# A nanobody interface on a bacterial NIPSNAP domain-containing protein

A glutamine projected from a helix of the target, a bacterial NIPSNAP domain-containing protein, and met two of the starting nanobody's binding loops at once. Every structure and binding outcome described here was computed rather than measured.

Target sequence: MYVIREVLNCKPGKVRQMVEKFRSISTVLKEMGQEPLRVLTDVTGEPYWTIVAEARVEKIDDFFAMEQNLMTNETLRKTMADYHDLVDRGRREIYRLES

Starting nanobody: QVQLQESGGGLVQAGGSLRLSCAASGSTSRIEFMGWYRQAPGKQRELLASISRSGYTIYADSVKDRFTISRDNAKNTVYLQINSLKPEDTAVYYCNSAESLYFFGYKEYWGQGTQVTVSS

Here is the predicted structure of the unmutated complex.
């Protein structure tokens, strides 16, 4: 079991919009019979305006298949259209779940 | 930016086959997904097939027995083999590519389309 974590540094004041976008993704995941994303925002440690989104998958290839299926979803294509205007940078972290 | 150019469309008799090609040019190194859509007059555009850089494929149920998507990453080219063609397959066929940006974020590019006409 793996956790795929995206850590995104949003532009000042844009974190709320990103939270709503990840909630929309989670709604589509539930419709597909999958777990919603875990969505976190910074309290301390990371810079201000940080959002974290996590997905759990059994195999890493399952994440890429899920991503490809979501990219063909028309509702998400509209929702995500301005995504790059809200984010300055990001990183992907992959962890093995040990418990 | 990315430019997409389709080719291989045309007129074909029912039961025939065509191989569509789509070449990507420009800033192609970040293209993760390439795919094919079609749109008949007065209808909504529909997904036919999508293929990832690693070769993972998705097909619409309506075509999965007759259509095959493939990709040559060295040439930045995606292909759609369309077999056992029916008059109902008559449409403009569009190539699509997607650059994965961040978690479910993407930037899409579309070709101009190529006409496929299937006569009885």

Numbering runs sequentially along each chain, not by an antibody scheme. The glutamine, target Gln68, hydrogen-bonded to binder Ser50 in CDR2 and lay against binder Phe33 in CDR1 and Ile58 in CDR2. In CDR3, Tyr102, Phe103 and Phe104 covered a largely hydrophobic patch that included target Leu8, Ile25, Leu37 and Leu70.

Each mutant was built from and compared with the reference, the best design up to that point.

## The Gln68 helix and its charged surroundings

Histidine in place of Ile58 in CDR2 was predicted to diminish binding. The isoleucine had rested against target Gln68 and Asn69, whereas the mutant could not be placed reliably on the target. A polar ring may have been a poor substitute for that aliphatic packing.

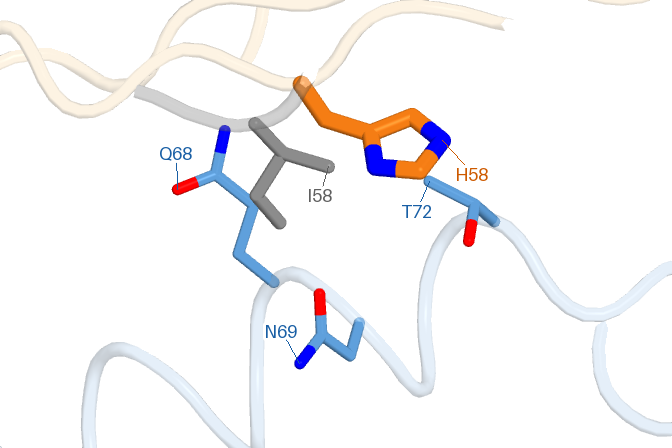
Histidine (orange) in place of binder Ile58 (gray), with target Gln68, Asn69 and Thr72 in blue. The close-ups each come from a single predicted structure, whose polar contacts are dashed; the discussion ignores those that don't recur across predictions.

Arginine in place of Ser100 in CDR3 left predicted affinity about the same. A hydrogen bond to target Glu67 became a salt bridge, but the new positive charge also lay near target Arg92. Attraction and repulsion may have offset each other, and the serine stayed.

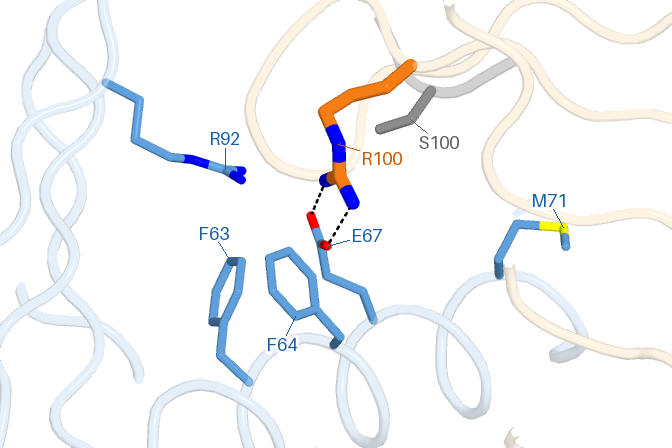
Arginine in place of binder Ser100, with target residues including Phe64, Glu67 and Arg92.

Glutamate in place of Ser50 in CDR2 was predicted to destabilize the complex. Serine had hydrogen-bonded to target Gln68 through both backbone and side chain, and the mutant had no dependable binding geometry. A longer, charged side chain probably could not fit that close pairing.

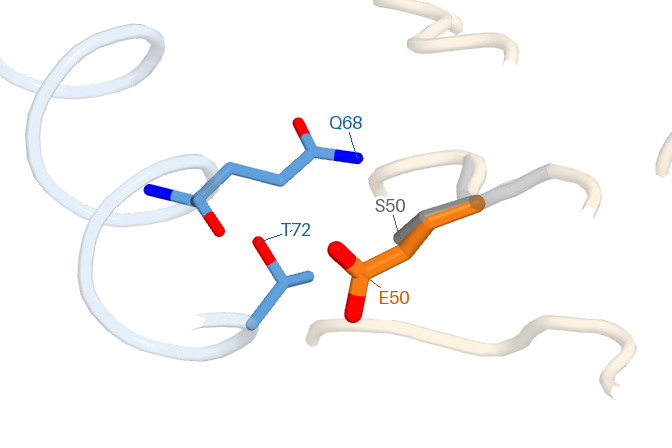
Glutamate in place of binder Ser50, overlaid on the reference pose, with target Gln68 and Thr72.

With alanine in place of Ile58, predicted affinity decreased. Alanine lacked most of the bulk that had met target Gln68 and Asn69, and the nanobody's placement was again uncertain. Together with the histidine mutant, this suggested that the position needed both size and nonpolar character.

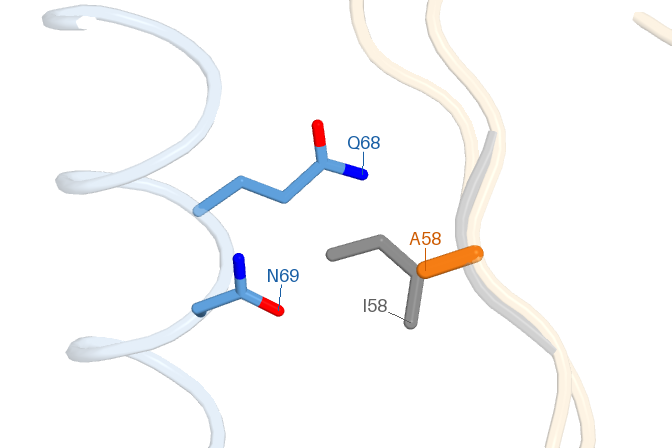
Alanine in place of binder Ile58, with target Gln68 and Asn69.

Aspartate in place of Glu108 in CDR3 made no appreciable difference to predicted binding. The shorter acid still formed a salt bridge with target Arg77, so side-chain length appeared unimportant here. The reference kept its glutamate.

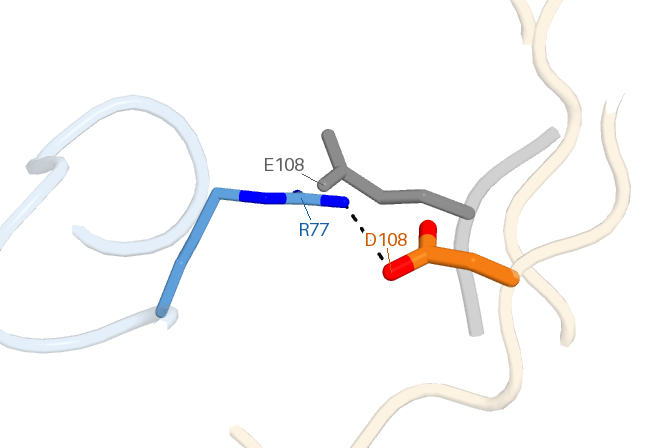
Aspartate in place of binder Glu108, with target Arg77.

Tryptophan in place of Tyr56 in CDR2 brought a predicted loss. Tyrosine had lain against target Ala65, and no trustworthy arrangement emerged for the mutant. The larger ring may have fitted poorly against the helix, although there were no reliable contacts to confirm this.

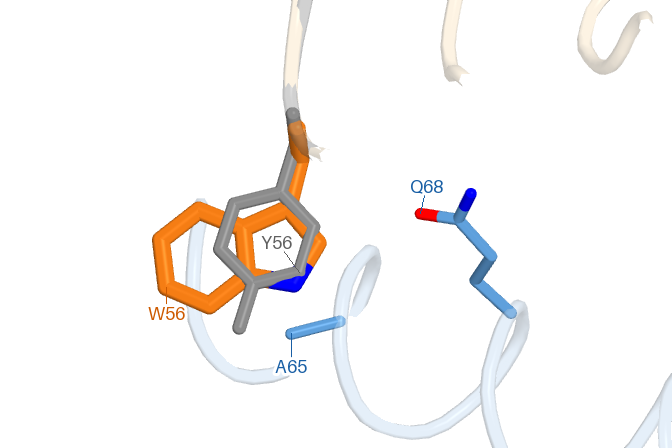
Tryptophan in place of binder Tyr56, with target Ala65 and Gln68.

Glycine in place of Ser52 in CDR2 was predicted to boost binding. Serine had only grazed target Gln68, whereas glycine made a backbone hydrogen bond to it, and binder Tyr56 gained a hydrogen bond to target Asn69. Removing the side chain plausibly let the loop settle closer to the helix. This mutant became the reference.

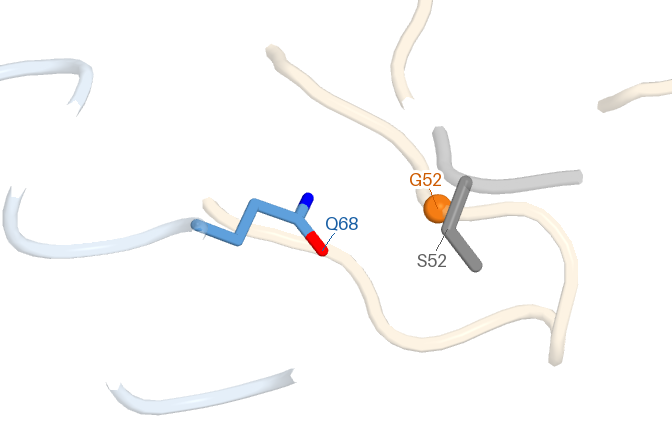
Glycine in place of binder Ser52, with target Gln68.

## The hydrophobic patch and nearby Phe64

Leucine in place of Ser100 had little effect on predicted affinity and was not kept. In this reference, serine made only marginal contact with target Glu67, and leucine merely brushed target Phe64, Glu67 and Arg92. The added nonpolar surface apparently found nothing to fit snugly against.

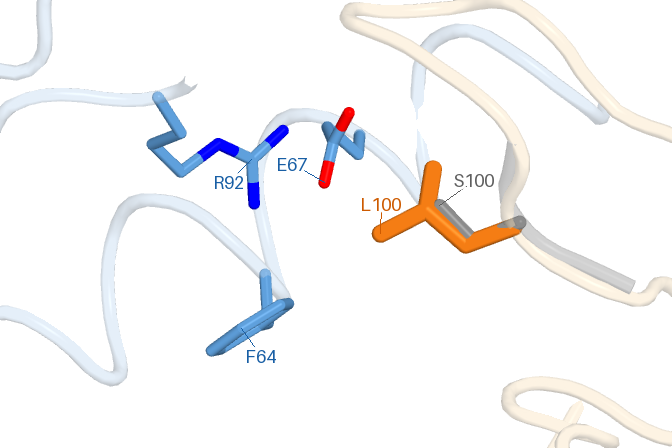
Leucine in place of binder Ser100, with target Phe64, Glu67 and Arg92.

Methionine in place of Phe104 in CDR3 produced a large predicted gain. Both residues touched target Ile25 and Leu70 and made a backbone hydrogen bond to Glu67, but methionine exchanged packing against Leu37 and Glu67 for Met80 and Tyr83. Its flexible chain probably followed the hydrophobic space between the helices better than a rigid ring could.

Neighboring contacts shifted too. Binder Ser100 regained its hydrogen bond to target Glu67, and binder Tyr102 left target Arg89 to pack against and hydrogen-bond with His84. Binder Leu101 lost contact with that histidine, and framework Tyr37 lost a hydrogen bond to target Arg77. The mutant, carrying Gly52 and Met104, became the reference.

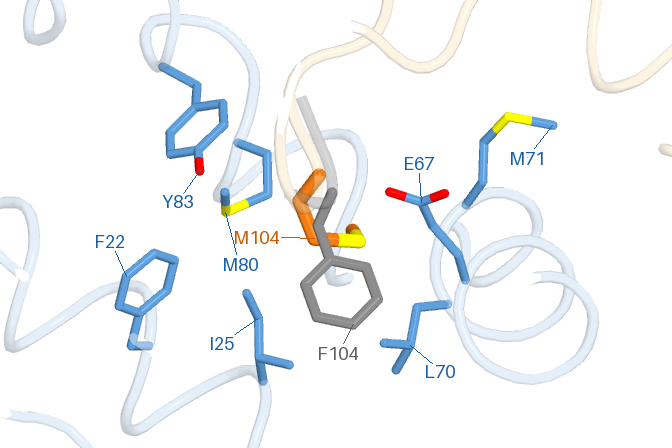
Methionine in place of binder Phe104, with target residues including Ile25, Leu70, Met80 and Tyr83.

Phenylalanine in place of Glu32 in CDR1 was predicted to diminish binding. The ring kept the contact with target Phe64 and also reached Glu67, but that target residue lost its packing with binder Phe33 and its hydrogen bond with binder Ser100. Binder Tyr102 also lost its hydrogen bond to target His84. Some packing was added elsewhere, though apparently too little to repay the lost polar contacts.

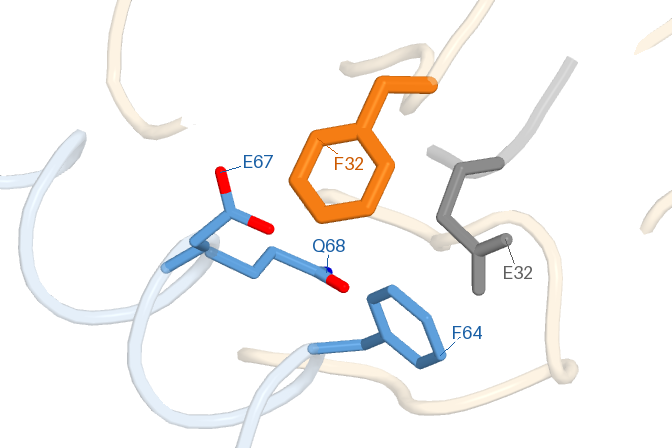
Phenylalanine in place of binder Glu32, with target Phe64, Glu67 and Gln68.

## Around Glu67 and Met71

With methionine in place of Tyr106 in CDR3, predicted affinity held roughly steady. Methionine preserved the packing against target Glu67 and Met71 and the backbone hydrogen bond to His84, but not tyrosine's hydrogen bond to the Glu67 backbone. Among other shifts, binder Tyr37 recovered its bond to target Arg77 while binder Phe103 lost one to target Glu6. The tyrosine hydroxyl seemed dispensable.

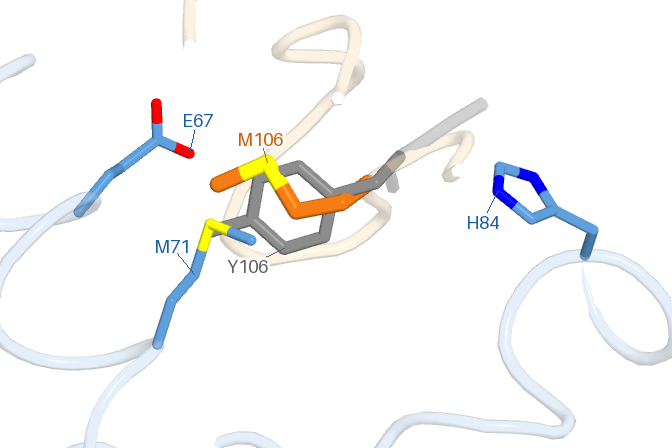
Methionine in place of binder Tyr106, with target Glu67, Met71 and His84.

Glutamine in place of Tyr106 was likewise predicted to be neutral. Of this position's contacts, only the packing against target Met71 survived. Binder Tyr102 traded its contacts with target His84 and Val87 for a hydrogen bond to the Gly90 backbone, and binder Ile58 and Ser100 gained packing, which may have compensated.

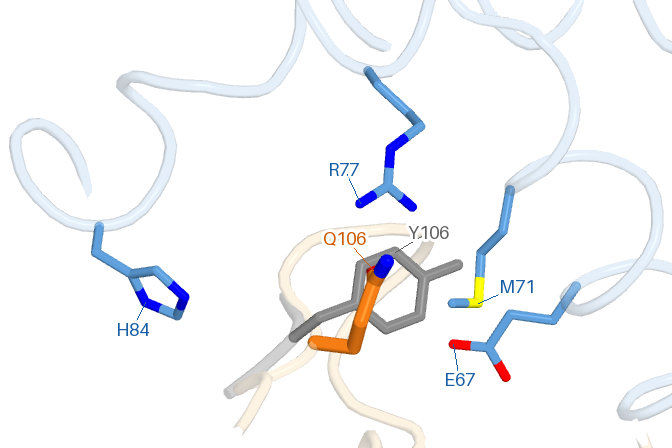
Glutamine in place of binder Tyr106, with target Glu67, Met71, Arg77 and His84.

Threonine in place of Tyr106 gave neither a predicted gain nor a loss. The short side chain scarcely reached target Met71 and His84, and the surrounding contacts rearranged as they had with glutamine. The interface evidently depended little on a large side chain here, and the reference kept its tyrosine.

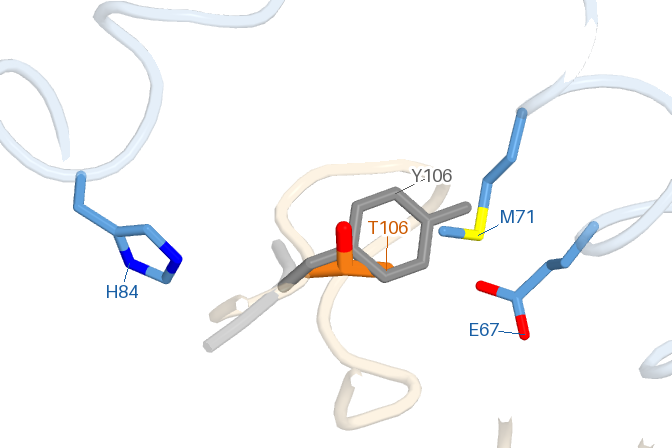
Threonine in place of binder Tyr106, with target Glu67, Met71 and His84.

Tyrosine in place of Phe33 in CDR1 was predicted to stabilize the complex. The ring still lay against target Phe64, Glu67, Gln68 and Met71, while the new hydroxyl hydrogen-bonded to Glu67 and to the backbone of Phe64. Binder Tyr56 and Ile58 also gained packing along this stretch of the target.

Polar bonds added to an already seated ring probably outweighed the losses in CDR3, where Tyr102 moved from target His84 back to Arg89 and Phe103 lost touch with target Phe22. Tyr33 joined Gly52 and Met104 in the new reference.

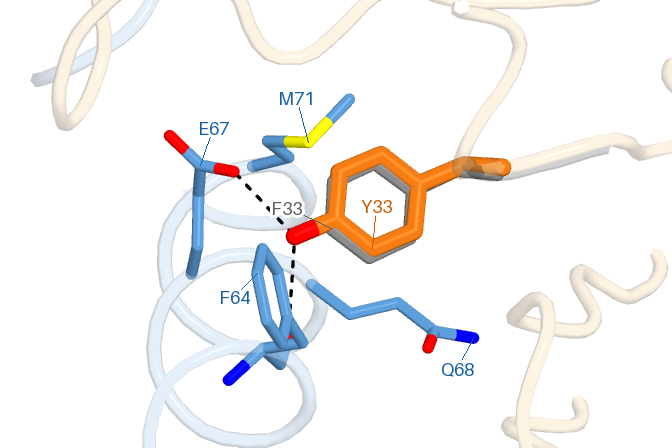
Tyrosine in place of binder Phe33, with target Phe64, Glu67, Gln68 and Met71.

## His84 and the edges of the site

Lysine in place of Gly105 in CDR3 led to a predicted loss. Glycine had made a backbone hydrogen bond to target His84, whereas lysine simply leaned on Tyr83 and His84. Binder Tyr106 lost its own backbone bond to that histidine, and binder Met104 lost packing against target Glu67. The loop likely relied on glycine's small size or flexibility to present its backbone.

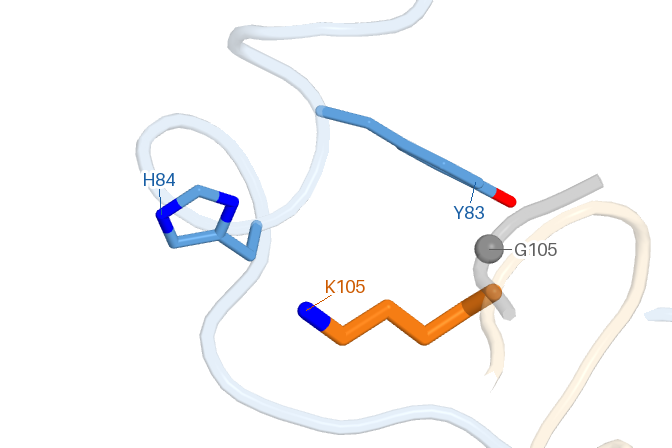
Lysine in place of binder Gly105, with target Tyr83 and His84.

Tryptophan in place of Glu108 left predicted binding essentially unchanged and was not carried forward. The salt bridge with target Arg77 gave way to packing against Met71, and other CDR3 contacts were reshuffled around target Glu67 and His84. Taken with the aspartate mutant, this suggested that the salt bridge was either minor or replaceable.

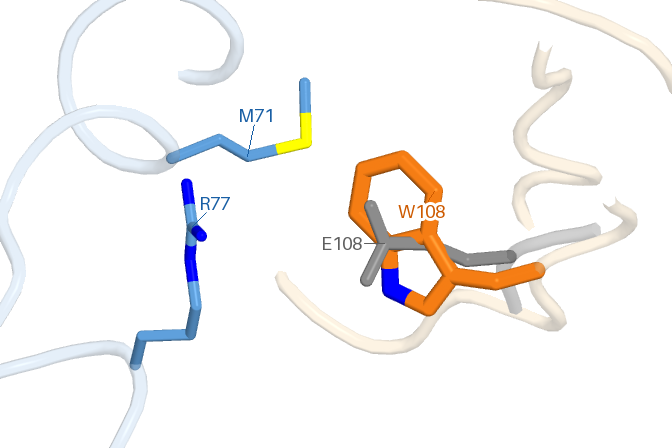
Tryptophan in place of binder Glu108, with target Met71 and Arg77.

With valine in place of Tyr106, the complex was predicted to be about as stable as before. Valine retained both the packing against target Met71 and the backbone hydrogen bond to His84, while binder Met104 shifted some packing from target Glu67 to Met71. The aromatic ring again seemed optional, and the reference stood.

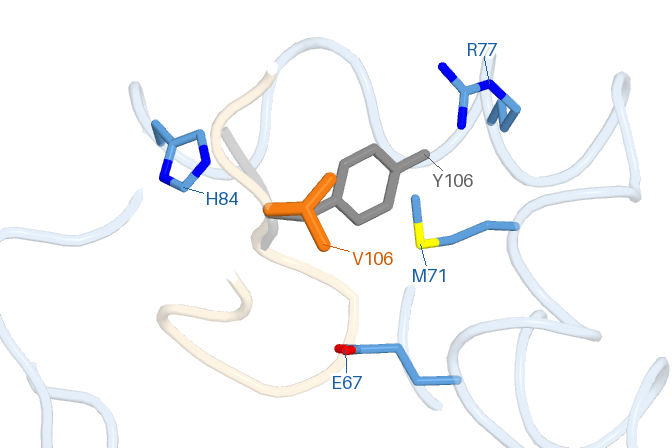
Valine in place of binder Tyr106, with target Glu67, Met71, Arg77 and His84.

Tyrosine in place of Ser54 in CDR2 decreased predicted affinity. Serine had only skimmed target Asp61, and the new ring reached Phe64. However, binder Tyr56 lost its packing against target Gln68, framework Arg45 came near the like-charged target Arg77, and binder Tyr102 exchanged target Arg89 and Gly90 for His84. The added bulk may have nudged the nanobody into a less favorable position.

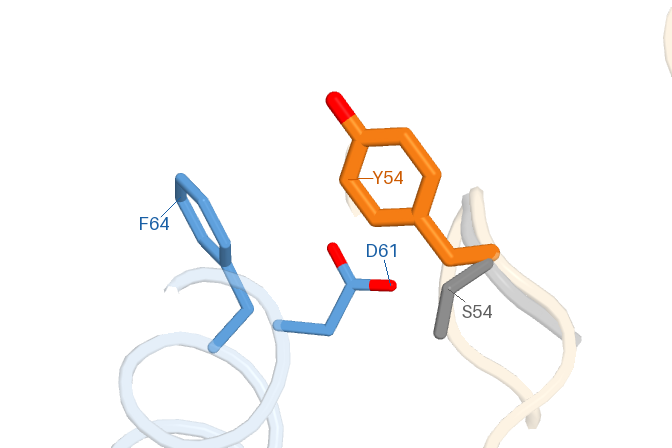
Tyrosine in place of binder Ser54, with target Asp61 and Phe64.

## The interface as a whole

The best design carried tyrosine in place of Phe33, glycine in place of Ser52 and methionine in place of Phe104. It was predicted to bind far better than the starting nanobody.

Final nanobody: QVQLQESGGGLVQAGGSLRLSCAASGSTSRIEYMGWYRQAPGKQRELLASIGRSGYTIYADSVKDRFTISRDNAKNTVYLQINSLKPEDTAVYYCNSAESLYFMGYKEYWGQGTQVTVSS

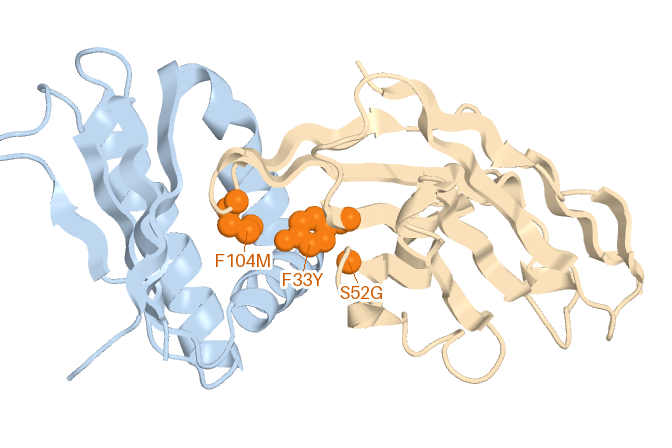
The final complex, with the target in pale blue, the binder in pale orange and the side chains changed from the start as orange spheres.

Along the target helix bearing Phe64, Glu67 and Gln68, the predictions favored close packing supported by hydrogen bonds. On the binder, that meant a hydroxyl-bearing ring at position 33, a small polar serine at 50, glycine at 52, tyrosine at 56 and a substantial aliphatic side chain at 58.

In the hydrophobic patch, they strongly favored flexible methionine over phenylalanine at binder position 104, with Gly105 offering its backbone to target His84. Binder Tyr102 and Phe103 made extensive contacts, but alternatives to them were not tested. Binder positions 100, 106 and 108 accepted every replacement tried without a predicted benefit.

The predictions disfavored long, charged side chains at binder positions 50 and 105, new or larger aromatic rings at 32, 54 and 56, and histidine or alanine at 58. Overall, they favored refining the fit of residues already at the interface over adding bulk around its edges.